Scientist: The target is small ribosomal subunit protein uS3 from Rickettsia bellii: MGQKVCAHGFRVGPTLIKGWDSVFYAEKQYKTLFIQDLKIRELVNKSFTQAQVSRILIERPSNKSIIININAKKPNIIIGKNGSEIDKLKKAIEKMTSLSEVYINIHEVRKFNIDAAIVAQTIASQLEKRVSFRKAMKTAIQASFKQGGQGIRVSCSGRLGGAEIARTEWYIEGRMPLHTLRADIDYSTAEAITTYGVIGVKVWIYKGEYTENKRYN

The starting design is a nanobody: EVQLLESGGGEVQPGGSLRLSCAASGFLIIQRRMSWYRQAPGKQREWVSTITKIGRTAYAESVKGRFTISRDNAKNTLYLQMSSLRAEDTAVYYCATPRDIDDPSDNEIHYYWGQGTLVTVKP

This is the structural model for those sequences.
Amino acid sequence: MGQKVCAHGFRVGPTLIKGWDSVFYAEKQYKTLFIQDLKIRELVNKSFTQAQVSRILIERPSNKSIIININAKKPNIIIGKNGSEIDKLKKAIEKMTSLSEVYINIHEVRKFNIDAAIVAQTIASQLEKRVSFRKAMKTAIQASFKQGGQGIRVSCSGRLGGAEIARTEWYIEGRMPLHTLRADIDYSTAEAITTYGVIGVKVWIYKGEYTENKRYN
Amino acid sequence: EVQLLESGGGEVQPGGSLRLSCAASGFLIIQRRMSWYRQAPGKQREWVSTITKIGRTAYAESVKGRFTISRDNAKNTLYLQMSSLRAEDTAVYYCATPRDIDDPSDNEIHYYWGQGTLVTVKP
Repeated sequence: MGQKVCAHGFRVGPTLIKGWDSVFYAEKQYKTLFIQDLKIRELVNKSFTQAQVSRILIERPSNKSIIININAKKPNIIIGKNGSEIDKLKKAIEKMTSLSEVYINIHEVRKFNIDAAIVAQTIASQLEKRVSFRKAMKTAIQASFKQGGQGIRVSCSGRLGGAEIARTEWYIEGRMPLHTLRADIDYSTAEAITTYGVIGVKVWIYKGEYTENKRYN
Repeated sequence: EVQLLESGGGEVQPGGSLRLSCAASGFLIIQRRMSWYRQAPGKQREWVSTITKIGRTAYAESVKGRFTISRDNAKNTLYLQMSSLRAEDTAVYYCATPRDIDDPSDNEIHYYWGQGTLVTVKP
């Protein structure tokens, strides 16, 4: 039952610590699993850049098992021909974790133009292909609204257009109620590798407000 | 507190090799973009190499093929393996990371910096 914190990387807080021996054991176990989760996320994101991974949810139902749920724009790239790529990923995670039960579930993100992680990666990829940063940002905004986005903010930071001095440019369109605690804002970043260094991309997408019946997790 | 401590510098003949280390404390290097910079006497600090948050590597043209950036997440240490060293590689080498873990801008004012380690390639 006490495994749901590992998937979000939420640190052990005072409310999760139950006593002297429980505090020490819980802190050490969380640190080890947290680092392992970060390594799994790095492996997936590095291995499948072209798939445009949106979210990686890691669940540990038991001490012997791990479930990795991957949301991506192009799930077929992660699966590979006849499952070849997903099998390689499974074996790599088995070696990394030393767990006997590794399960990988792949889910397609159909509304990818209102997914902050995918939009950020799309902009970053366009910058690496020398598309104008203004065009890349404006195209992302237009595509977001065509898929029913309610508001979007995009920013690029770095040596934009090869400029000697780094700067930040950003656009905001539609609704972005940043002062409302119930606002559902999807936020993500991506990095574009250029010959001048790295350009940072940030994307915020407003998805509406949470309802009273929003399920807690 | 965030600290970066470089080591491994020294004197080397042209064509030689060195491995620089940067021990990090106060944060996990797997969560951050990590970079190497260098500054030759009388010159401005210049970018050398970066490993991104997801592990992609990038190099300045002047060092491509000769330098390799890597990290050991268990030891929380960044490395720069330098080979085929040339006189123009003589500089103080720094490791650096942006202060904002979500903003990989190249604005040096917003970086944590180490103290540097001197590399001298004798003519």

How does it sit?

Colleague: Every structure and binding outcome here is computed, with no assay behind it. Numbering runs sequentially along each chain, without an antibody scheme. In the binder's first loop, CDR1, Leu28, Ile30 and Gln31 lie against a target helix bearing Phe34, Leu38 and Lys39. CDR2 covers target Glu191, Ile193 and Val198, while CDR3 reaches Ser157 and Lys202.

Scientist: Where does a candidate with Thr52Asn and Ile54Asn, both in CDR2, stand relative to the start?

Colleague: Behind it in predicted binding. Asn52 keeps threonine's contact with target Ile193 but loses Glu191, while Asn54 still meets target Asn45. Replacing two branched side chains with polar amides may loosen the fit, though their effects can't be separated.

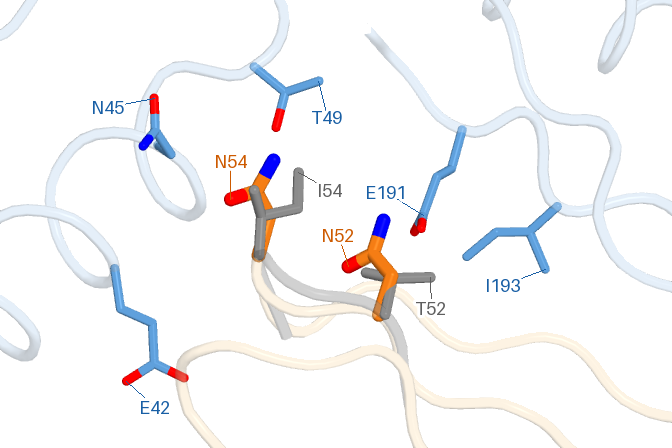
Thr52Asn and Ile54Asn near target Asn45, Glu191 and Ile193, with old side chains gray, new ones orange and target residues blue. In every panel, a dashed line is a polar contact in that particular model; the text follows the consensus of the predictions, so the two can differ.

Scientist: Does Ala58Trp, also in CDR2, reduce binding?

Colleague: Yes, the predicted loss is large. Alanine rests against target Ile193, whereas with tryptophan the binder has no reliable placement. There is probably no room for the big ring.

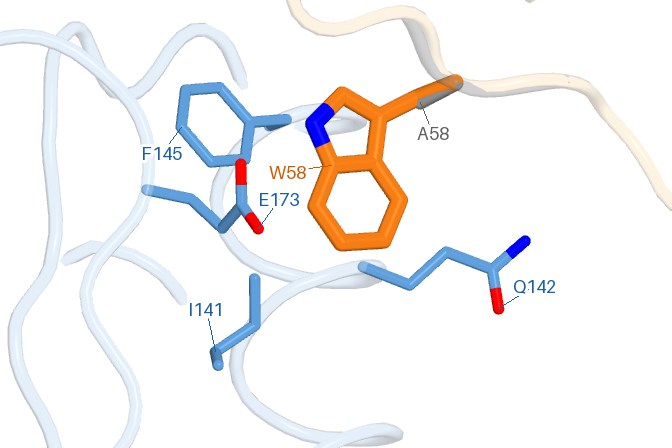
Ala58Trp with target Ile141, Gln142 and Phe145.

Scientist: Is binding better after Ile54Leu, or not?

Colleague: It's predicted to be worse. Both isomers touch target Asn45, but binder Arg33 loses its salt bridge to target Glu191, and binder Thr52 leaves Ile193. Moving the side chain's branch may unsettle that patch, despite new CDR3 contacts.

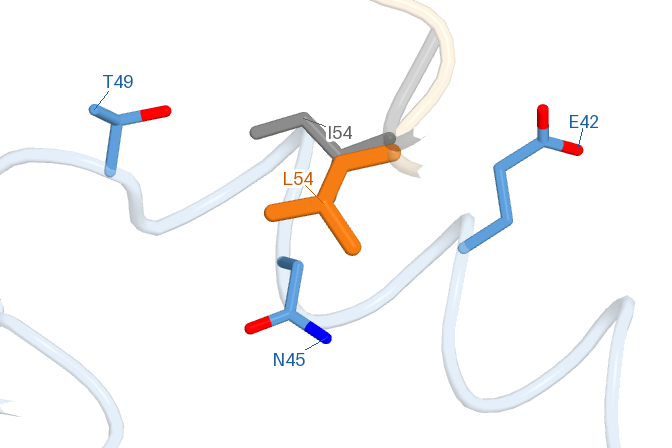
Ile54Leu with target Glu42, Asn45 and Thr49.

Scientist: Does Leu28Thr in CDR1 favour or disfavour binding?

Colleague: Neither, by the prediction. Leucine's packing against target Phe34 gives way to a backbone hydrogen bond with target Gln3. The binder shifts, and its Ile30 and Gln31 also bond to Gln3, perhaps compensating. The start remains the working design.

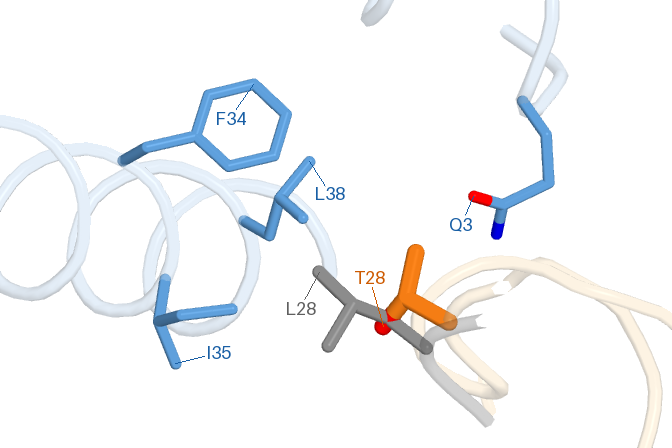
Leu28Thr with target Gln3 and Phe34.

Scientist: Where does Ile30Gln in CDR1 with Lys53Glu in CDR2 stand?

Colleague: Far behind in predicted binding, with no dependable pose. Ile30 normally lies against target Leu38 and Lys39, and Lys53 hydrogen-bonds to target Thr189 and Glu191. Lost hydrophobic packing, a negative charge beside Glu191, or both could be responsible.

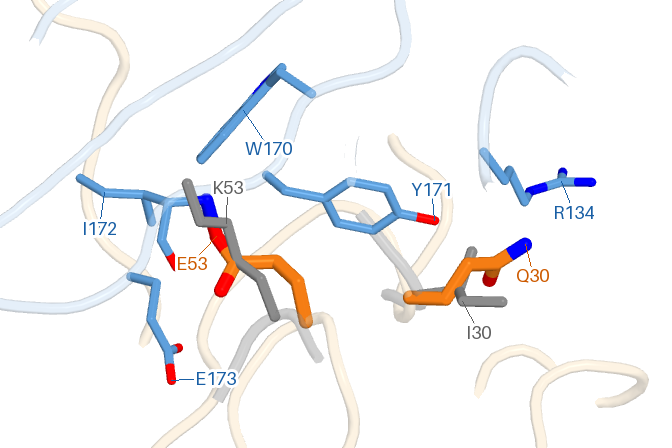
Ile30Gln and Lys53Glu with target Arg134, Trp170 and Glu173.

Scientist: Does Gly55Asp in CDR2 reduce binding?

Colleague: No, predicted binding holds. Glycine makes a backbone hydrogen bond to target Lys46. Aspartate forms a salt bridge with that lysine but sits near target Glu42, so attraction and repulsion may cancel. Glycine stays.

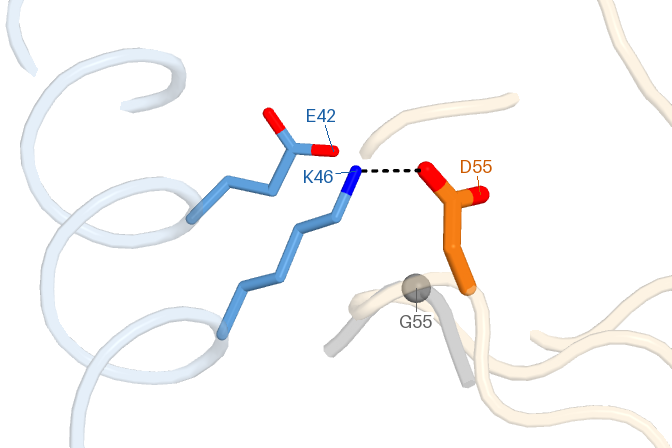
Gly55Asp with target Glu42 and Lys46.

Scientist: Is binding better after Thr52Phe, or not?

Colleague: It's predicted to be much worse. Threonine fits against target Glu191 and Ile193, while phenylalanine leaves the binder without a convincing position. This spot seems too tight for an aromatic ring.

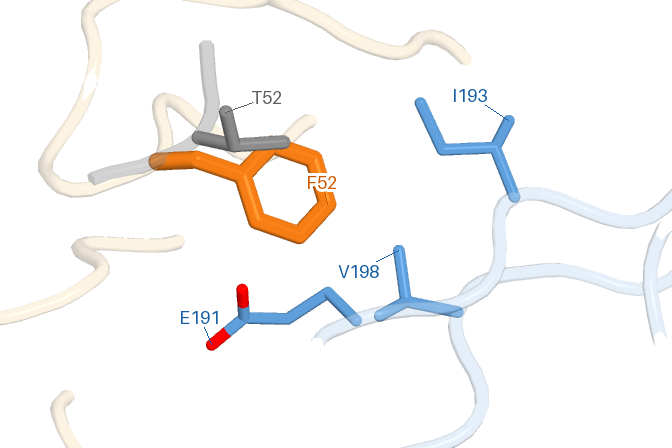
Thr52Phe with target Glu191, Ile193 and Val198.

Scientist: Tell me whether His110Asn in CDR3 favours or disfavours binding.

Colleague: It disfavours binding in the prediction. Neither residue touches the target consistently, so direct contacts don't explain it. Elsewhere CDR1 gains contacts, while binder Arg33 and Ala58 leave target Val198 and Ile193, suggesting an indirect effect through loop shape.

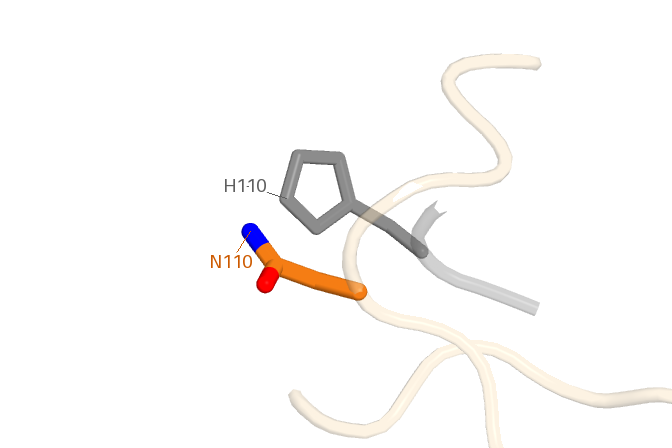
His110Asn, with no target residue close enough to draw.

Scientist: Where does Asp100Glu with Asn107Val, both in CDR3, stand against the working design?

Colleague: Far ahead in predicted binding, and it becomes the working design. Asp100 has no steady contact, and Glu100 only grazes target Lys202. Asn107 brushes target Ala166, whereas Val107 bonds backbone to backbone with target Thr168. The pose shifts, bringing binder Pro104 onto target Trp170 and binder Ile109 onto target Ser157. Valine branches at its beta carbon and favours an extended backbone, which may help it pair with the target strand, but this candidate doesn't isolate either change.

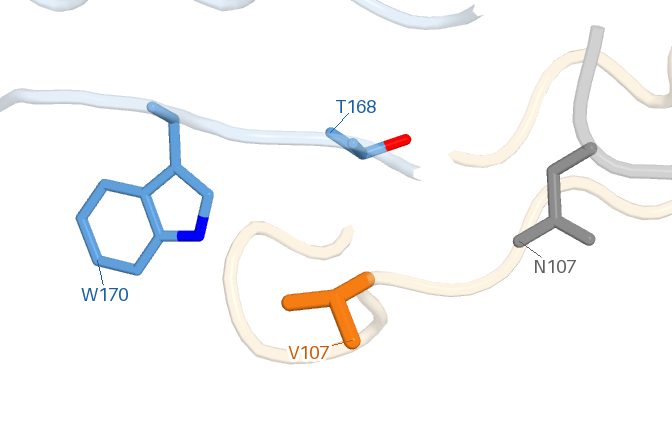
Asn107Val with target Thr168 and Trp170.

Scientist: Does Ile30Tyr together with Val107Thr reduce binding?

Colleague: No, predicted binding rises slightly, and both are carried forward. Tyr30 keeps target Leu38 and exchanges Lys39 for Phe34, a plausible aromatic partner. Thr107, also beta-branched, preserves the backbone bond to target Thr168. Binder Asp102 gains a salt bridge to target Lys202, although binder Arg33 loses its bridge and Leu28 leaves target Phe34. Neither change can take sole credit.

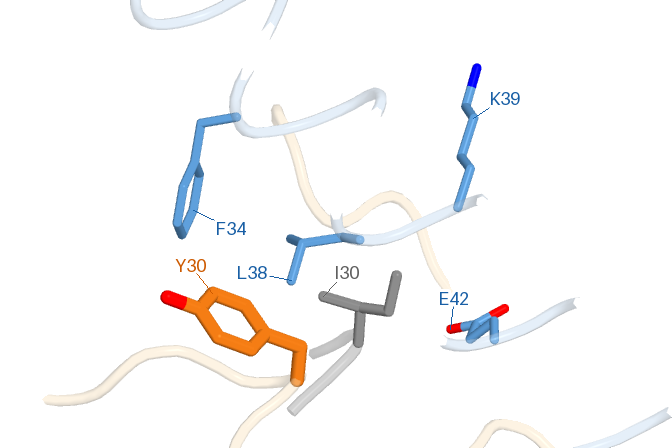
Ile30Tyr with target Phe34, Leu38 and Lys39.

Scientist: Is binding better after Leu28Ile in CDR1 and Ile101Asp in CDR3, or not?

Colleague: It's worse, as modelled. Ile28 reaches target Phe34, which Leu28 no longer holds, but binder Tyr30 loses it. Ile101 skims target Trp170 and Lys202, and Asp101 skims only the lysine. Binder Glu100 also loses the salt bridge to Lys202 that it has in the working design. Either loop's rearrangement could be costly.

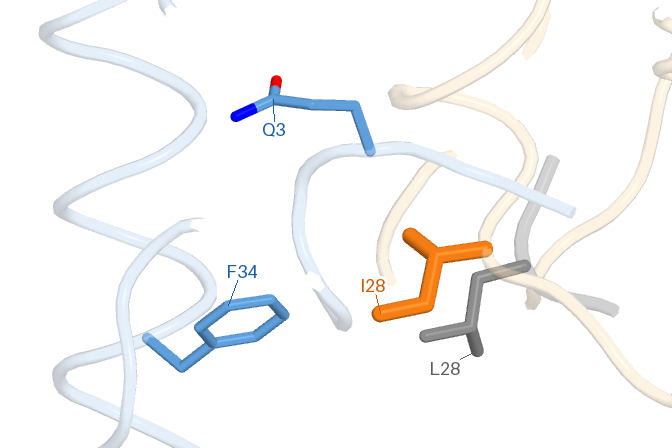
Leu28Ile with target Gln3 and Phe34.

Scientist: Does Glu108Gly in CDR3 favour or disfavour binding?

Colleague: It's predicted to do neither. Glutamate hardly reaches target Thr168, while glycine makes a backbone hydrogen bond to it. The side chain seems to contribute little, and the working design keeps Glu108.

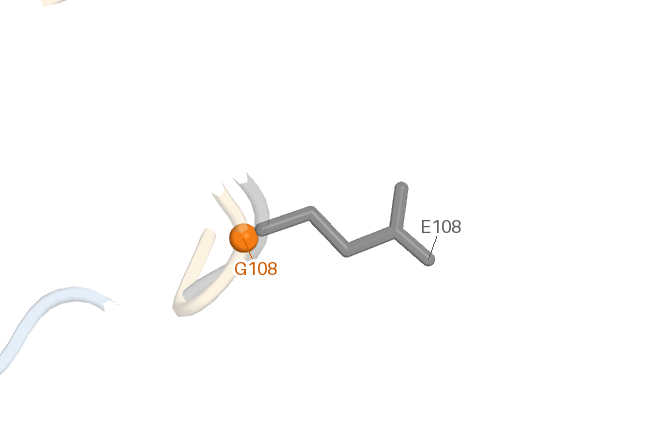
Glu108Gly, with no target residue drawn.

Scientist: Where does Gly55Lys stand?

Colleague: Behind the working design in predicted binding. Glycine now just brushes target Glu42 and Lys46, and lysine forms a salt bridge with Glu42. Other polar contacts appear too, but binder Tyr30 loses target Phe34, and binder Asp102 loses target Lys202 and Trp204. Those distant losses may outweigh the local gain.

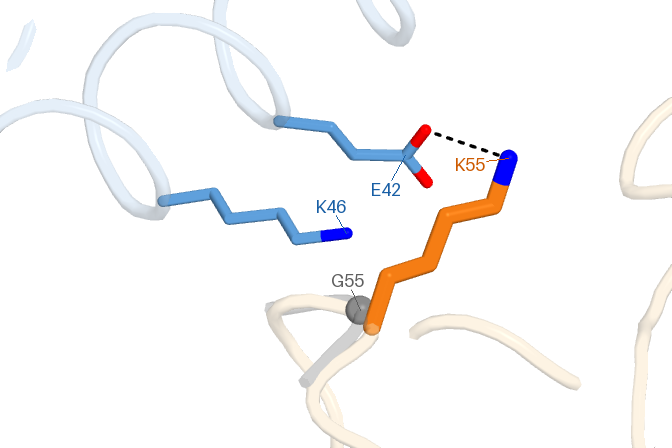
Gly55Lys with target Glu42 and Lys46.

Scientist: Does Glu100Asp, restoring the original residue, reduce binding?

Colleague: No, it slightly increases predicted binding and joins the working design. Both acids form a salt bridge with target Lys202, so the contacts don't explain the difference. It does suggest that the earlier large gain owes more to position 107, though the surrounding design has since changed.

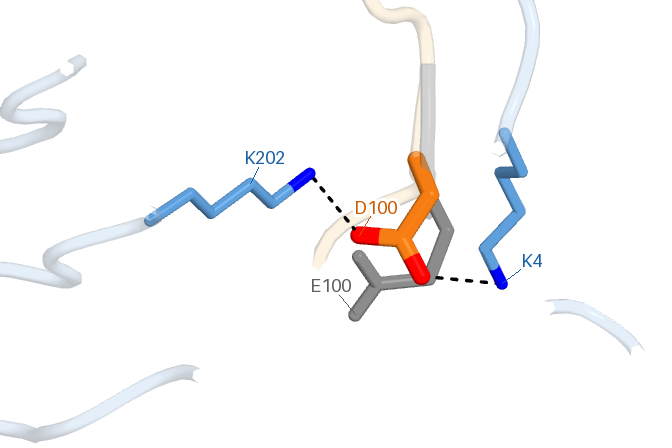
Glu100Asp with target Lys4 and Lys202.

Scientist: Is binding better after Pro104Leu and Thr107Tyr in CDR3, or not?

Colleague: It's predicted to be far worse. Pro104 rests on target Trp170 and Ile172, and Thr107 pairs with target Thr168, but this candidate has no trustworthy pose. Losing proline's rigidity or adding tyrosine's bulk could disrupt the loop.

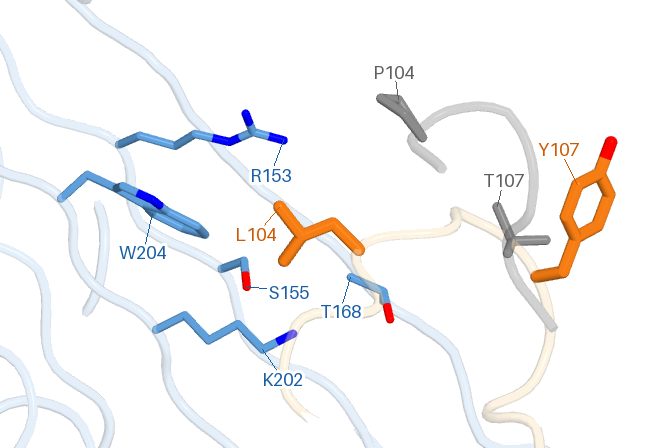
Pro104Leu and Thr107Tyr with target Arg153, Thr168 and Trp204.

Scientist: Does Ile54Gln with Pro104Ile favour or disfavour binding?

Colleague: It strongly disfavours predicted binding. Ile54's contact with target Asn45 and Pro104's with target Trp170 and Ile172 give way to an uncertain placement. Both candidates lacking the proline fare badly, which points to its importance, but each carries a second change.

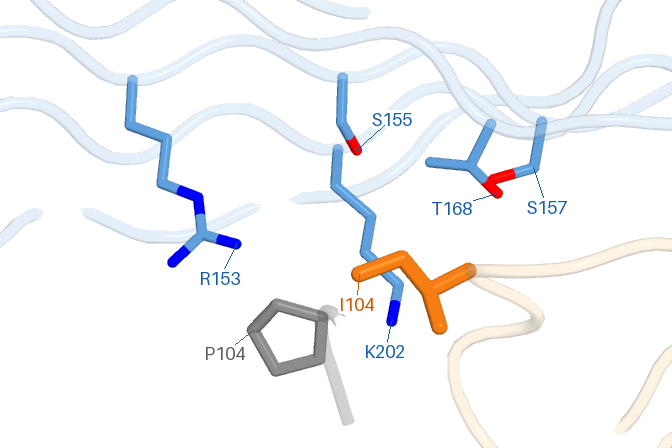
Pro104Ile with target Arg153, Ser157 and Thr168.

Scientist: Which design is best overall?

Colleague: The one differing from the start by Ile30Tyr and Asn107Thr. It has a confidently modelled interface and far better predicted binding: EVQLLESGGGEVQPGGSLRLSCAASGFLIYQRRMSWYRQAPGKQREWVSTITKIGRTAYAESVKGRFTISRDNAKNTLYLQMSSLRAEDTAVYYCATPRDIDDPSDTEIHYYWGQGTLVTVKP

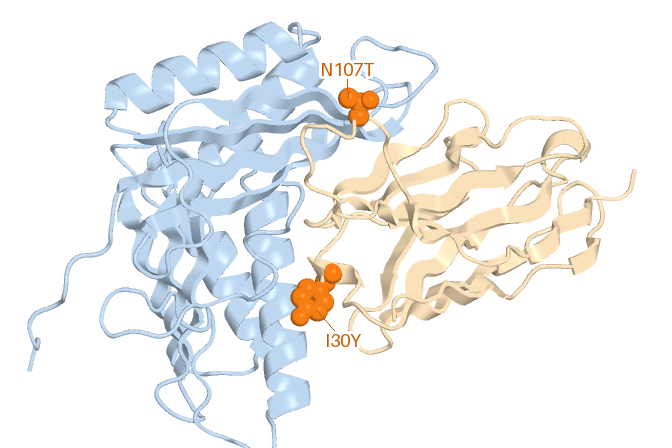
The final complex, with the target pale blue, the binder pale orange and the side chains from Ile30Tyr and Asn107Thr as orange spheres.

Scientist: So what does this target want from a binder?

Colleague: The predictions favour a CDR3 that pairs with the target backbone at Thr168, apparently helped by valine or threonine at binder position 107. Around it, binder Pro104 covers target Trp170 and Ile172, Ile109 lies against target Ser157, and Asp100 and Asp102 meet target Lys202. In CDR1, they favour a hydrophobic or aromatic residue at 30 against the helix bearing target Phe34 and Leu38.

In CDR2, they favour keeping small Thr52 and Ala58 against target Ile193, Lys53 by target Thr189 and Glu191, and Ile54 against target Asn45. Binder Arg56 and framework Arg71 add salt bridges to target Glu128 and Glu42. The predictions argue against bulky rings at binder positions 52 and 58, leucine at 54, lysine at 55 and asparagine at 110, and, less certainly, against an acid at 53 or replacing Pro104.